# A minibinder against a DUF6984 domain-containing protein

The binder covered a stretch of strands and adjoining loops on a DUF6984 domain-containing protein from Burkholderiales, a surface where nonpolar side chains lay among charged ones. All structures and binding outcomes here were computed rather than measured.

Target sequence: MRVRSLKDNERALLTALIAGRPRAEELLGSLANVRVEEMNDGGMGGLRFCTSDARPRRLGVQLVEKEFIDSDGVPIMVAVNLDEYGELYELDIWKVDFSSLKRFPSA

Starting binder, 67 residues: RKKKREKFKKLSKEEQIELRLKAARKYMSEIREINLKLEDESGGGYDPKEQSKAKKKFIEEKVLDFL

Folding the sequences together gives this model.
Amino acid sequence: MRVRSLKDNERALLTALIAGRPRAEELLGSLANVRVEEMNDGGMGGLRFCTSDARPRRLGVQLVEKEFIDSDGVPIMVAVNLDEYGELYELDIWKVDFSSLKRFPSA
Amino acid sequence: RKKKREKFKKLSKEEQIELRLKAARKYMSEIREINLKLEDESGGGYDPKEQSKAKKKFIEEKVLDFL
Repeated sequence: MRVRSLKDNERALLTALIAGRPRAEELLGSLANVRVEEMNDGGMGGLRFCTSDARPRRLGVQLVEKEFIDSDGVPIMVAVNLDEYGELYELDIWKVDFSSLKRFPSA
Repeated sequence: RKKKREKFKKLSKEEQIELRLKAARKYMSEIREINLKLEDESGGGYDPKEQSKAKKKFIEEKVLDFL
């Protein structure tokens, strides 16, 4: 997997999902320089957030979950999950039929 | 279970998607537990393919609960 910066549509989605949530200002601020890896999950668009020091970390609490609809009419489940330290861990995206994402979700 | 799987396959695609969404909503906590369990078994490793496969298998079983 390749480490990269957020794309514009990914930044927009994350901004909308995080807004108004606990510690939103800190988390939104972290988006400015965040690096991500694309999940190899069958083209569903999930992201793993990287830390600069590569320390071990585990899935923690779920910050937010929202439903979207893909362009093919299939529901998409989207979640922003934090690690055990409260920092961004993953953007979890899956369609209920587990097919490839046709259009990245937009808020 | 075999009869319920046959019944599910006879539903329209739209009806199948509706049941999958119902399962996703109803069993959200259990789906999250799958991810946590897989991470614990791997010693904290990350495998999005295995998580996706486990989630898919779970949803396909749970849709039968609505039939």

The binder's second helix ran from target P75 and V96, past W94, to R58 and L59. A loop then led into the third helix, which lay against target N40, W94 and F98. Each round applied swaps to the running best, initially this starting binder.

## Round 1: R25K+Y46H

R25K+Y46H left predicted binding about the same. In the second helix, lysine preserved arginine's salt bridge to target E67. In the loop, histidine traded tyrosine's packing against target M39 and R48 for a hydrogen bond to R48. Neither swap was kept.

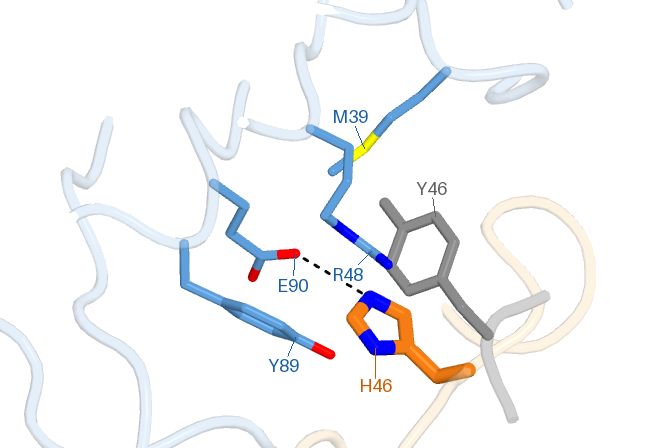
Binder Y46H beside target M39, R48, Y89 and E90, with the old side chain gray, the new one orange and target residues blue. Here and below, any dashes link polar atoms that lie close in one sampled model; some don't hold up in repeat predictions, and the text doesn't count them.

## Round 2: I31M+K55N

The predicted effect of I31M+K55N was negative. Methionine in the second helix still rested on target W94. In the third, asparagine retained contact with target F98 but lost lysine's salt bridge to D92 and packing against W94. The shorter, neutral side chain was a plausible cause, though it was not tested alone.

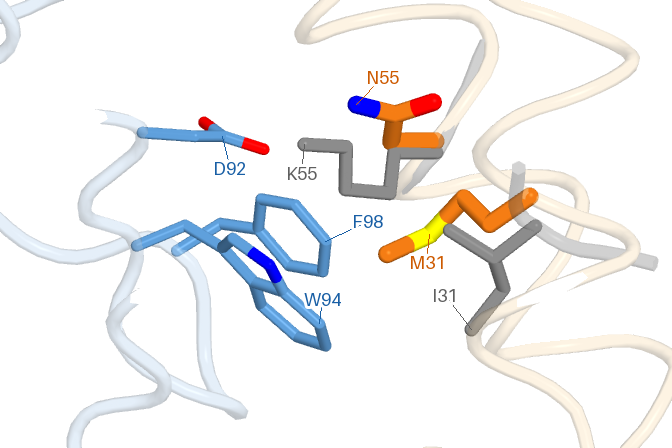
Binder K55N and I31M with target D92, W94 and F98.

## Round 3: R20L+Y46F

R20L+Y46F gave a predicted loss. Leucine in the second helix stayed against target V96 and D97, but could not replace arginine's hydrogen bond to the V96 backbone. Phenylalanine in the loop touched target R48 while losing M39. Either change could have mattered.

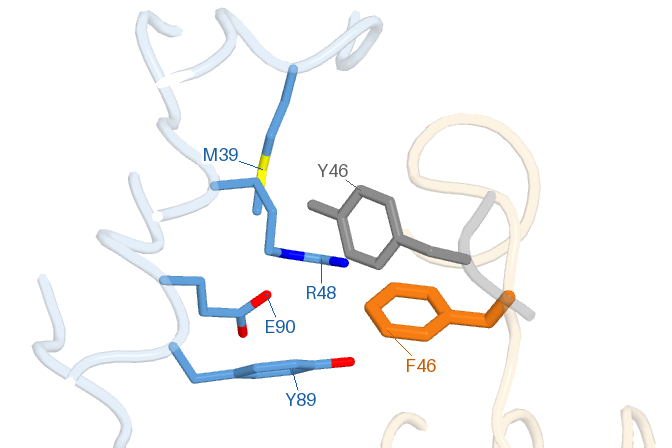
Binder Y46F with target M39, R48, Y89 and E90.

## Round 4: A24G+K56S

With A24G+K56S, the design was predicted to bind more weakly. Alanine had fitted against target M77 and W94, whereas glycine only grazed W94. Serine in the third helix maintained contact with target F98, but binder K55 lost its packing against target W94. Glycine may have left a gap and loosened the second helix.

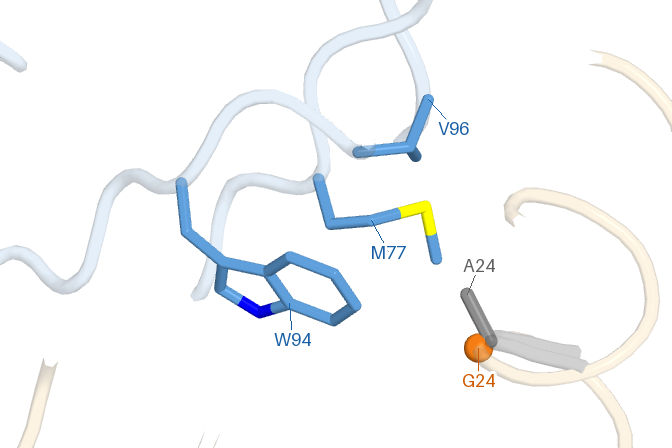
Binder A24G with target M77, W94 and V96.

## Round 5: R20L+R32S

A predicted loss followed R20L+R32S, both in the second helix. Leucine again forfeited the hydrogen bond to the target V96 backbone. Serine bonded to target Q62, replacing arginine's bond to the G60 backbone and packing against V61. The repeated loss with R20L suggested that arginine's hydrogen bond there was useful, although neither round isolated it.

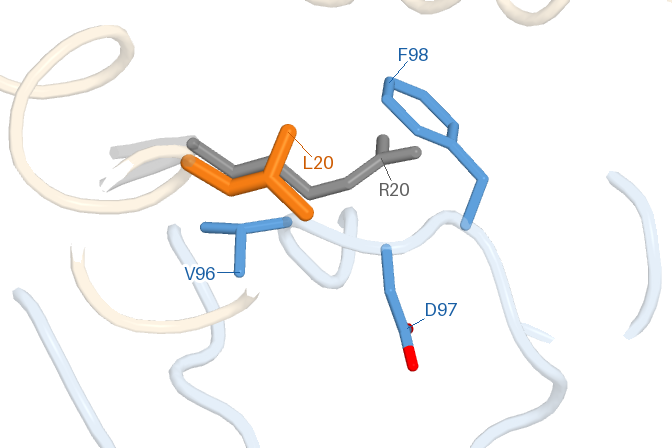
Binder R20L with target V96, D97 and F98.

## Round 6: R25Q+I59T

R25Q+I59T produced a large predicted loss. Glutamine reduced the salt bridge with target E67 to a hydrogen bond. In the third helix, isoleucine had spanned target W94 and F98, but the smaller, more polar threonine reached only W94. Binder R20 also lost its bond to the target backbone, so several weakenings may have added up.

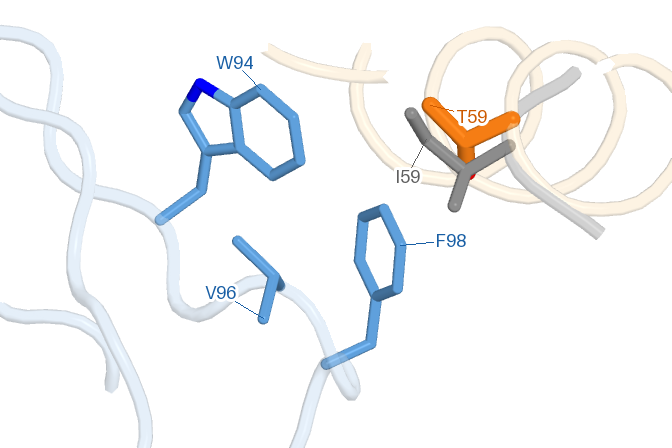
Binder I59T with target W94, V96 and F98.

## Round 7: R25E+K56L

For R25E+K56L, the predicted effect was negative. Glutamate put a negative charge beside target E67, where arginine had formed a salt bridge, while leucine preserved the contact with target F98. Charge repulsion seemed the likelier explanation. The starting binder remained the running best.

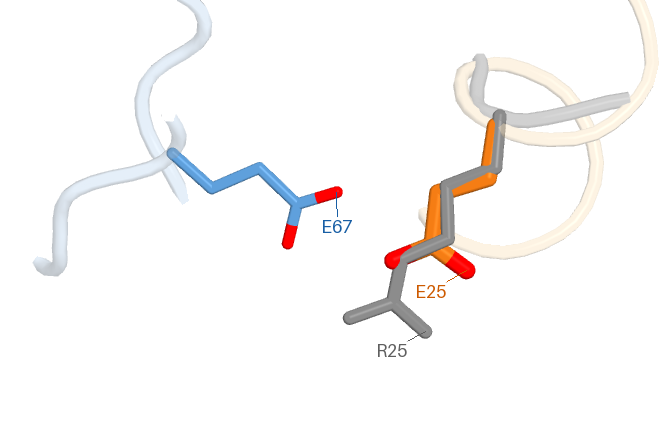
Binder R25E with target E67.

## Round 8: N35H+K49M

N35H+K49M gave a predicted gain and became the running best. In the second helix, histidine settled against target L59 and D92, which asparagine had scarcely reached. In the third, lysine had only brushed target N40; methionine lay against N40 and D41, with a hydrogen bond from its backbone to that of N40.

The loop's contacts also changed: the backbone of binder G45 bonded to target Y89, while binder Y46 lost its packing. Filling out loosely engaged sites probably helped, but the share of each swap was unknown.

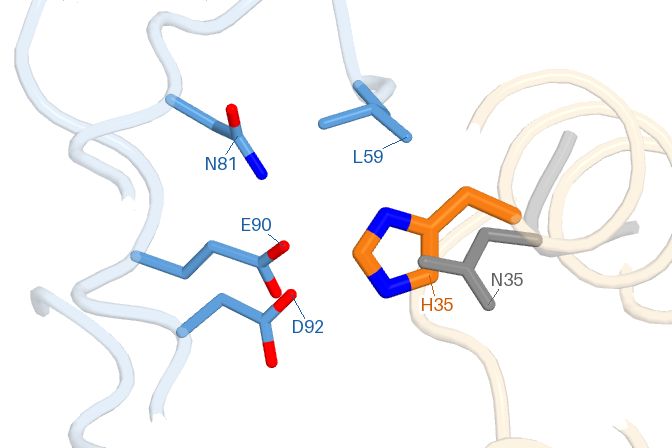
Binder N35H with target L59, N81, E90 and D92.

## Round 9: H35Y+K56Q

The H35Y+K56Q variant was predicted to bind far more weakly than the new running best. Tyrosine kept contact with target L59 but lost D92, and glutamine left target F98 to hydrogen-bond with N40. The binder shifted on the surface, and its R20 lost the bond to target V96. Tyrosine's bulk or glutamine's new partner may have driven the move.

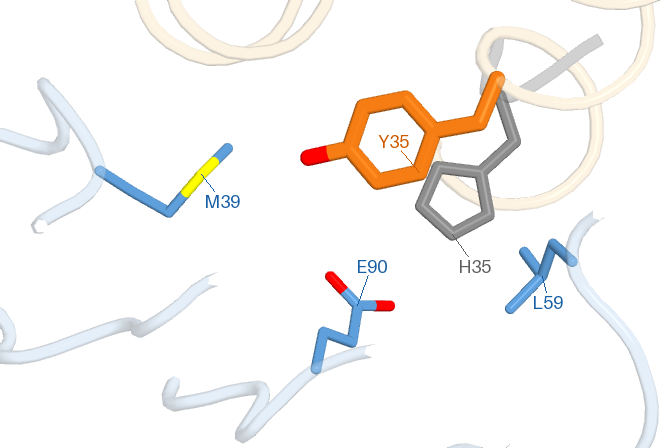
Binder H35Y with target M39, L59 and E90, the old binder superimposed on the new pose.

## Round 10: A24K+M28S

A24K+M28S, both in the second helix, brought a predicted loss. Lysine retained alanine's contacts with target M77 and W94 and added a salt bridge to E65. Serine, however, found no lasting partner where methionine had lain against target E65. Binder R25, R32 and E39 also shed packing, and the new bridge apparently did not compensate.

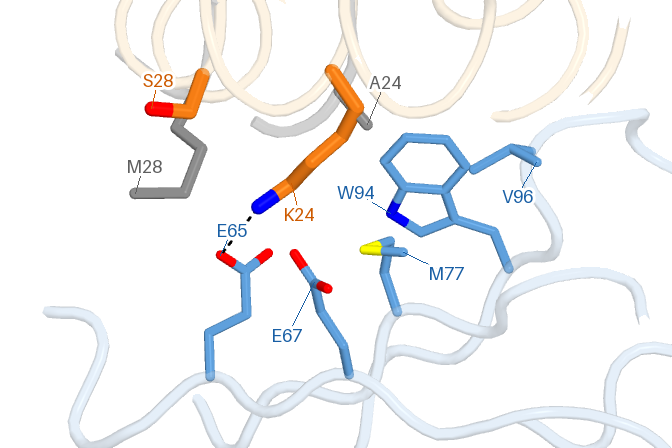
Binder A24K and M28S with target E65, E67, M77, W94 and V96.

## Round 11: L21I+A24E

The predicted effect of L21I+A24E was strongly negative. Isoleucine in the second helix preserved leucine's contact with target P75 and added V96. Glutamate lost alanine's contact with target M77 and approached the like-charged E65. As in round 7, an acid facing this acidic patch was a likely liability.

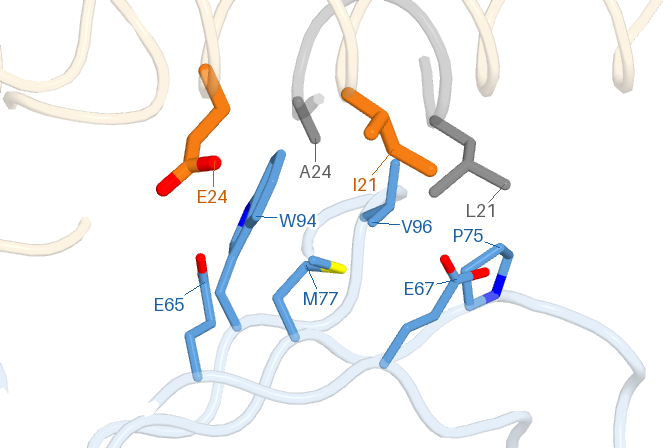
Binder L21I and A24E with target E65, E67, P75, M77, W94 and V96.

## Round 12: L21R+E39I

A large predicted loss came with L21R+E39I. Arginine stayed against target P75 and formed a salt bridge with E67. Late in the second helix, isoleucine still touched target R58 and L59, but lacked glutamate's hydrogen bonds to Y89 and the L59 backbone. Binder H35 lost its packing too. Nonpolar contact was apparently a poor substitute for those bonds.

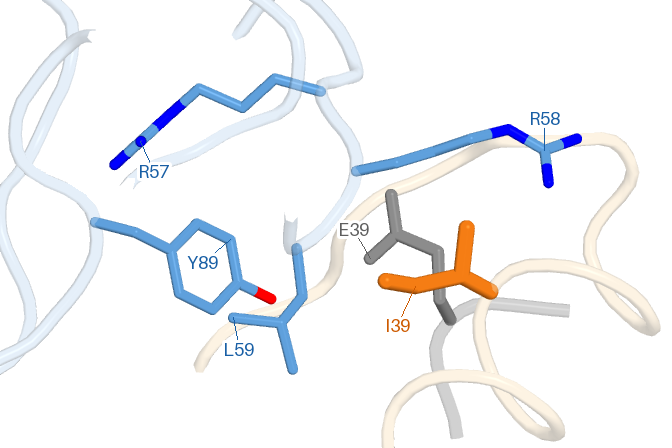
Binder E39I with target R57, R58, L59 and Y89, the old binder superimposed on the new pose.

## Round 13: E6K+S52Q

With E6K+S52Q, the design was predicted to bind more tightly, and both swaps entered the running best. Serine in the third helix had only skimmed the surface. The longer glutamine lay against target D41 and M44 and hydrogen-bonded to the I93 backbone. Binder position 6, in the first helix, had no persistent target contact before or after. Glutamine's reach offered an explanation, though an indirect effect of the charge reversal remained possible.

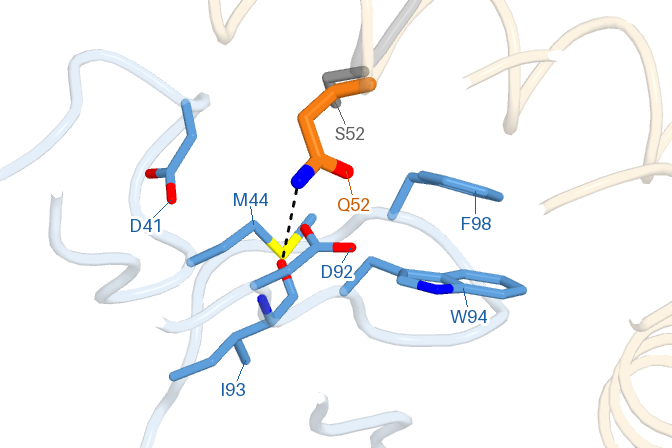
Binder S52Q with target D41, M44, D92, I93, W94 and F98.

## Round 14: R20I+E39A

R20I+E39A led to a large predicted loss. Isoleucine touched target V96 but gave up arginine's backbone hydrogen bond and its contact with D97. Alanine stayed against target L59 and removed a like charge near E90, yet lost the bond to Y89. This fitted earlier hints that both binder positions needed polar groups.

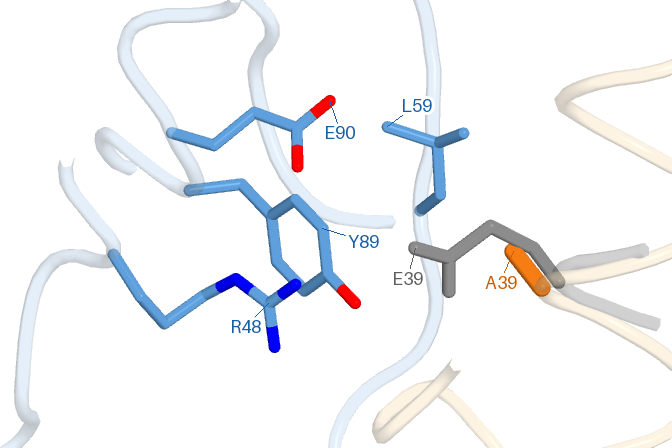
Binder E39A with target R48, L59, Y89 and E90.

## Round 15: H35N+Q52M

The predicted effect of H35N+Q52M was roughly neutral, so the running best stood. Asparagine kept the hydrogen bonds that histidine by then made to target E90 and D92, without the ring's packing. Methionine lost glutamine's bond to target I93 but added contact with W94 and F98. Both swaps may have been tolerated, or their effects may have cancelled.

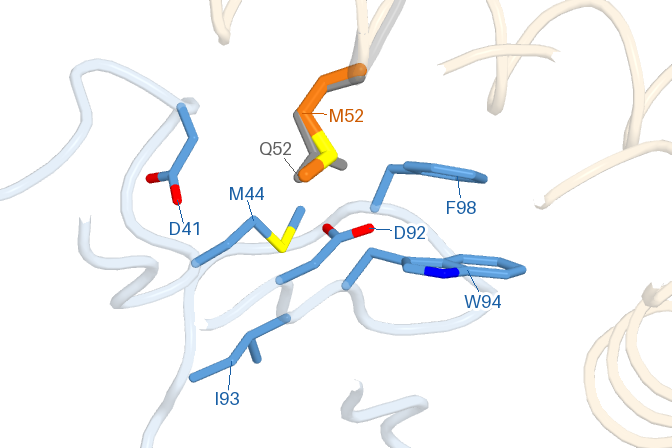
Binder Q52M with target D41, M44, D92, I93, W94 and F98.

## Round 16: E39D+K55R

E39D+K55R yielded a predicted gain and was adopted. Aspartate kept the hydrogen bond to target Y89, regained one to the L59 backbone, and avoided glutamate's close approach to E90. Arginine reproduced lysine's salt bridge with target D92 and packing against W94 and F98. The shorter acid may have eased repulsion, and arginine's broad, flat tip may have suited the aromatic surface.

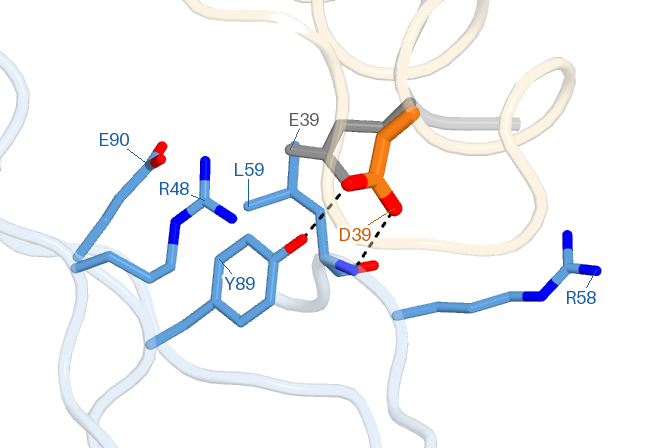
Binder E39D with target R48, R58, L59, Y89 and E90.

## The final design: E6K+N35H+E39D+K49M+S52Q+K55R

The overall best combined the swaps from rounds 8, 13 and 16. It was predicted to bind far more tightly than the start, with a confidently modelled interface.

Final binder: RKKKRKKFKKLSKEEQIELRLKAARKYMSEIREIHLKLDDESGGGYDPMEQQKARKKFIEEKVLDFL

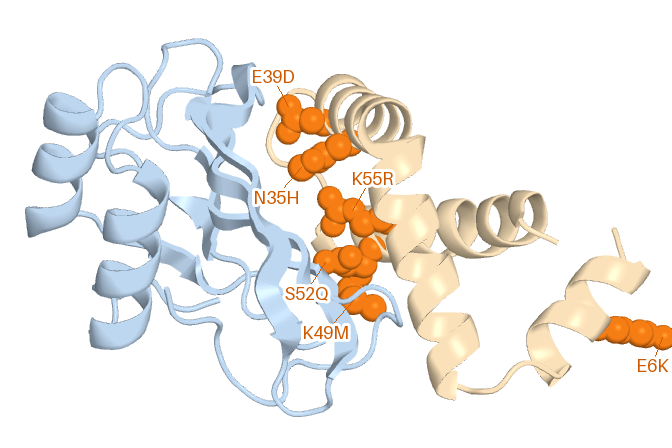
The final complex, with the target pale blue, the binder pale orange and side chains that differ from the start as orange spheres.

## What this target wants from a binder

Because swaps came in pairs, preferences at single positions are inferences. The predictions favored covering target W94 and F98 with nonpolar binder residues such as A24, I31 and I59, alongside a long, positive side chain at binder position 55 to reach target D92.

Along the second helix, they favored arginine at 20 for the target V96 backbone, a positive charge at 25 for target E67, and an acid at 39 for target Y89 and the L59 backbone, with aspartate in the best design. Histidine or asparagine suited binder position 35. In the third helix, the favored designs had methionine at 49 and a long, neutral side chain at 52, both reaching the target loop around D41.

Predicted losses argued against acids at binder positions 24 and 25, nonpolar residues at 20 and 39, and tyrosine at 35. They also accompanied smaller side chains at 24, 28, 55 and 59, where packing against the target was given up.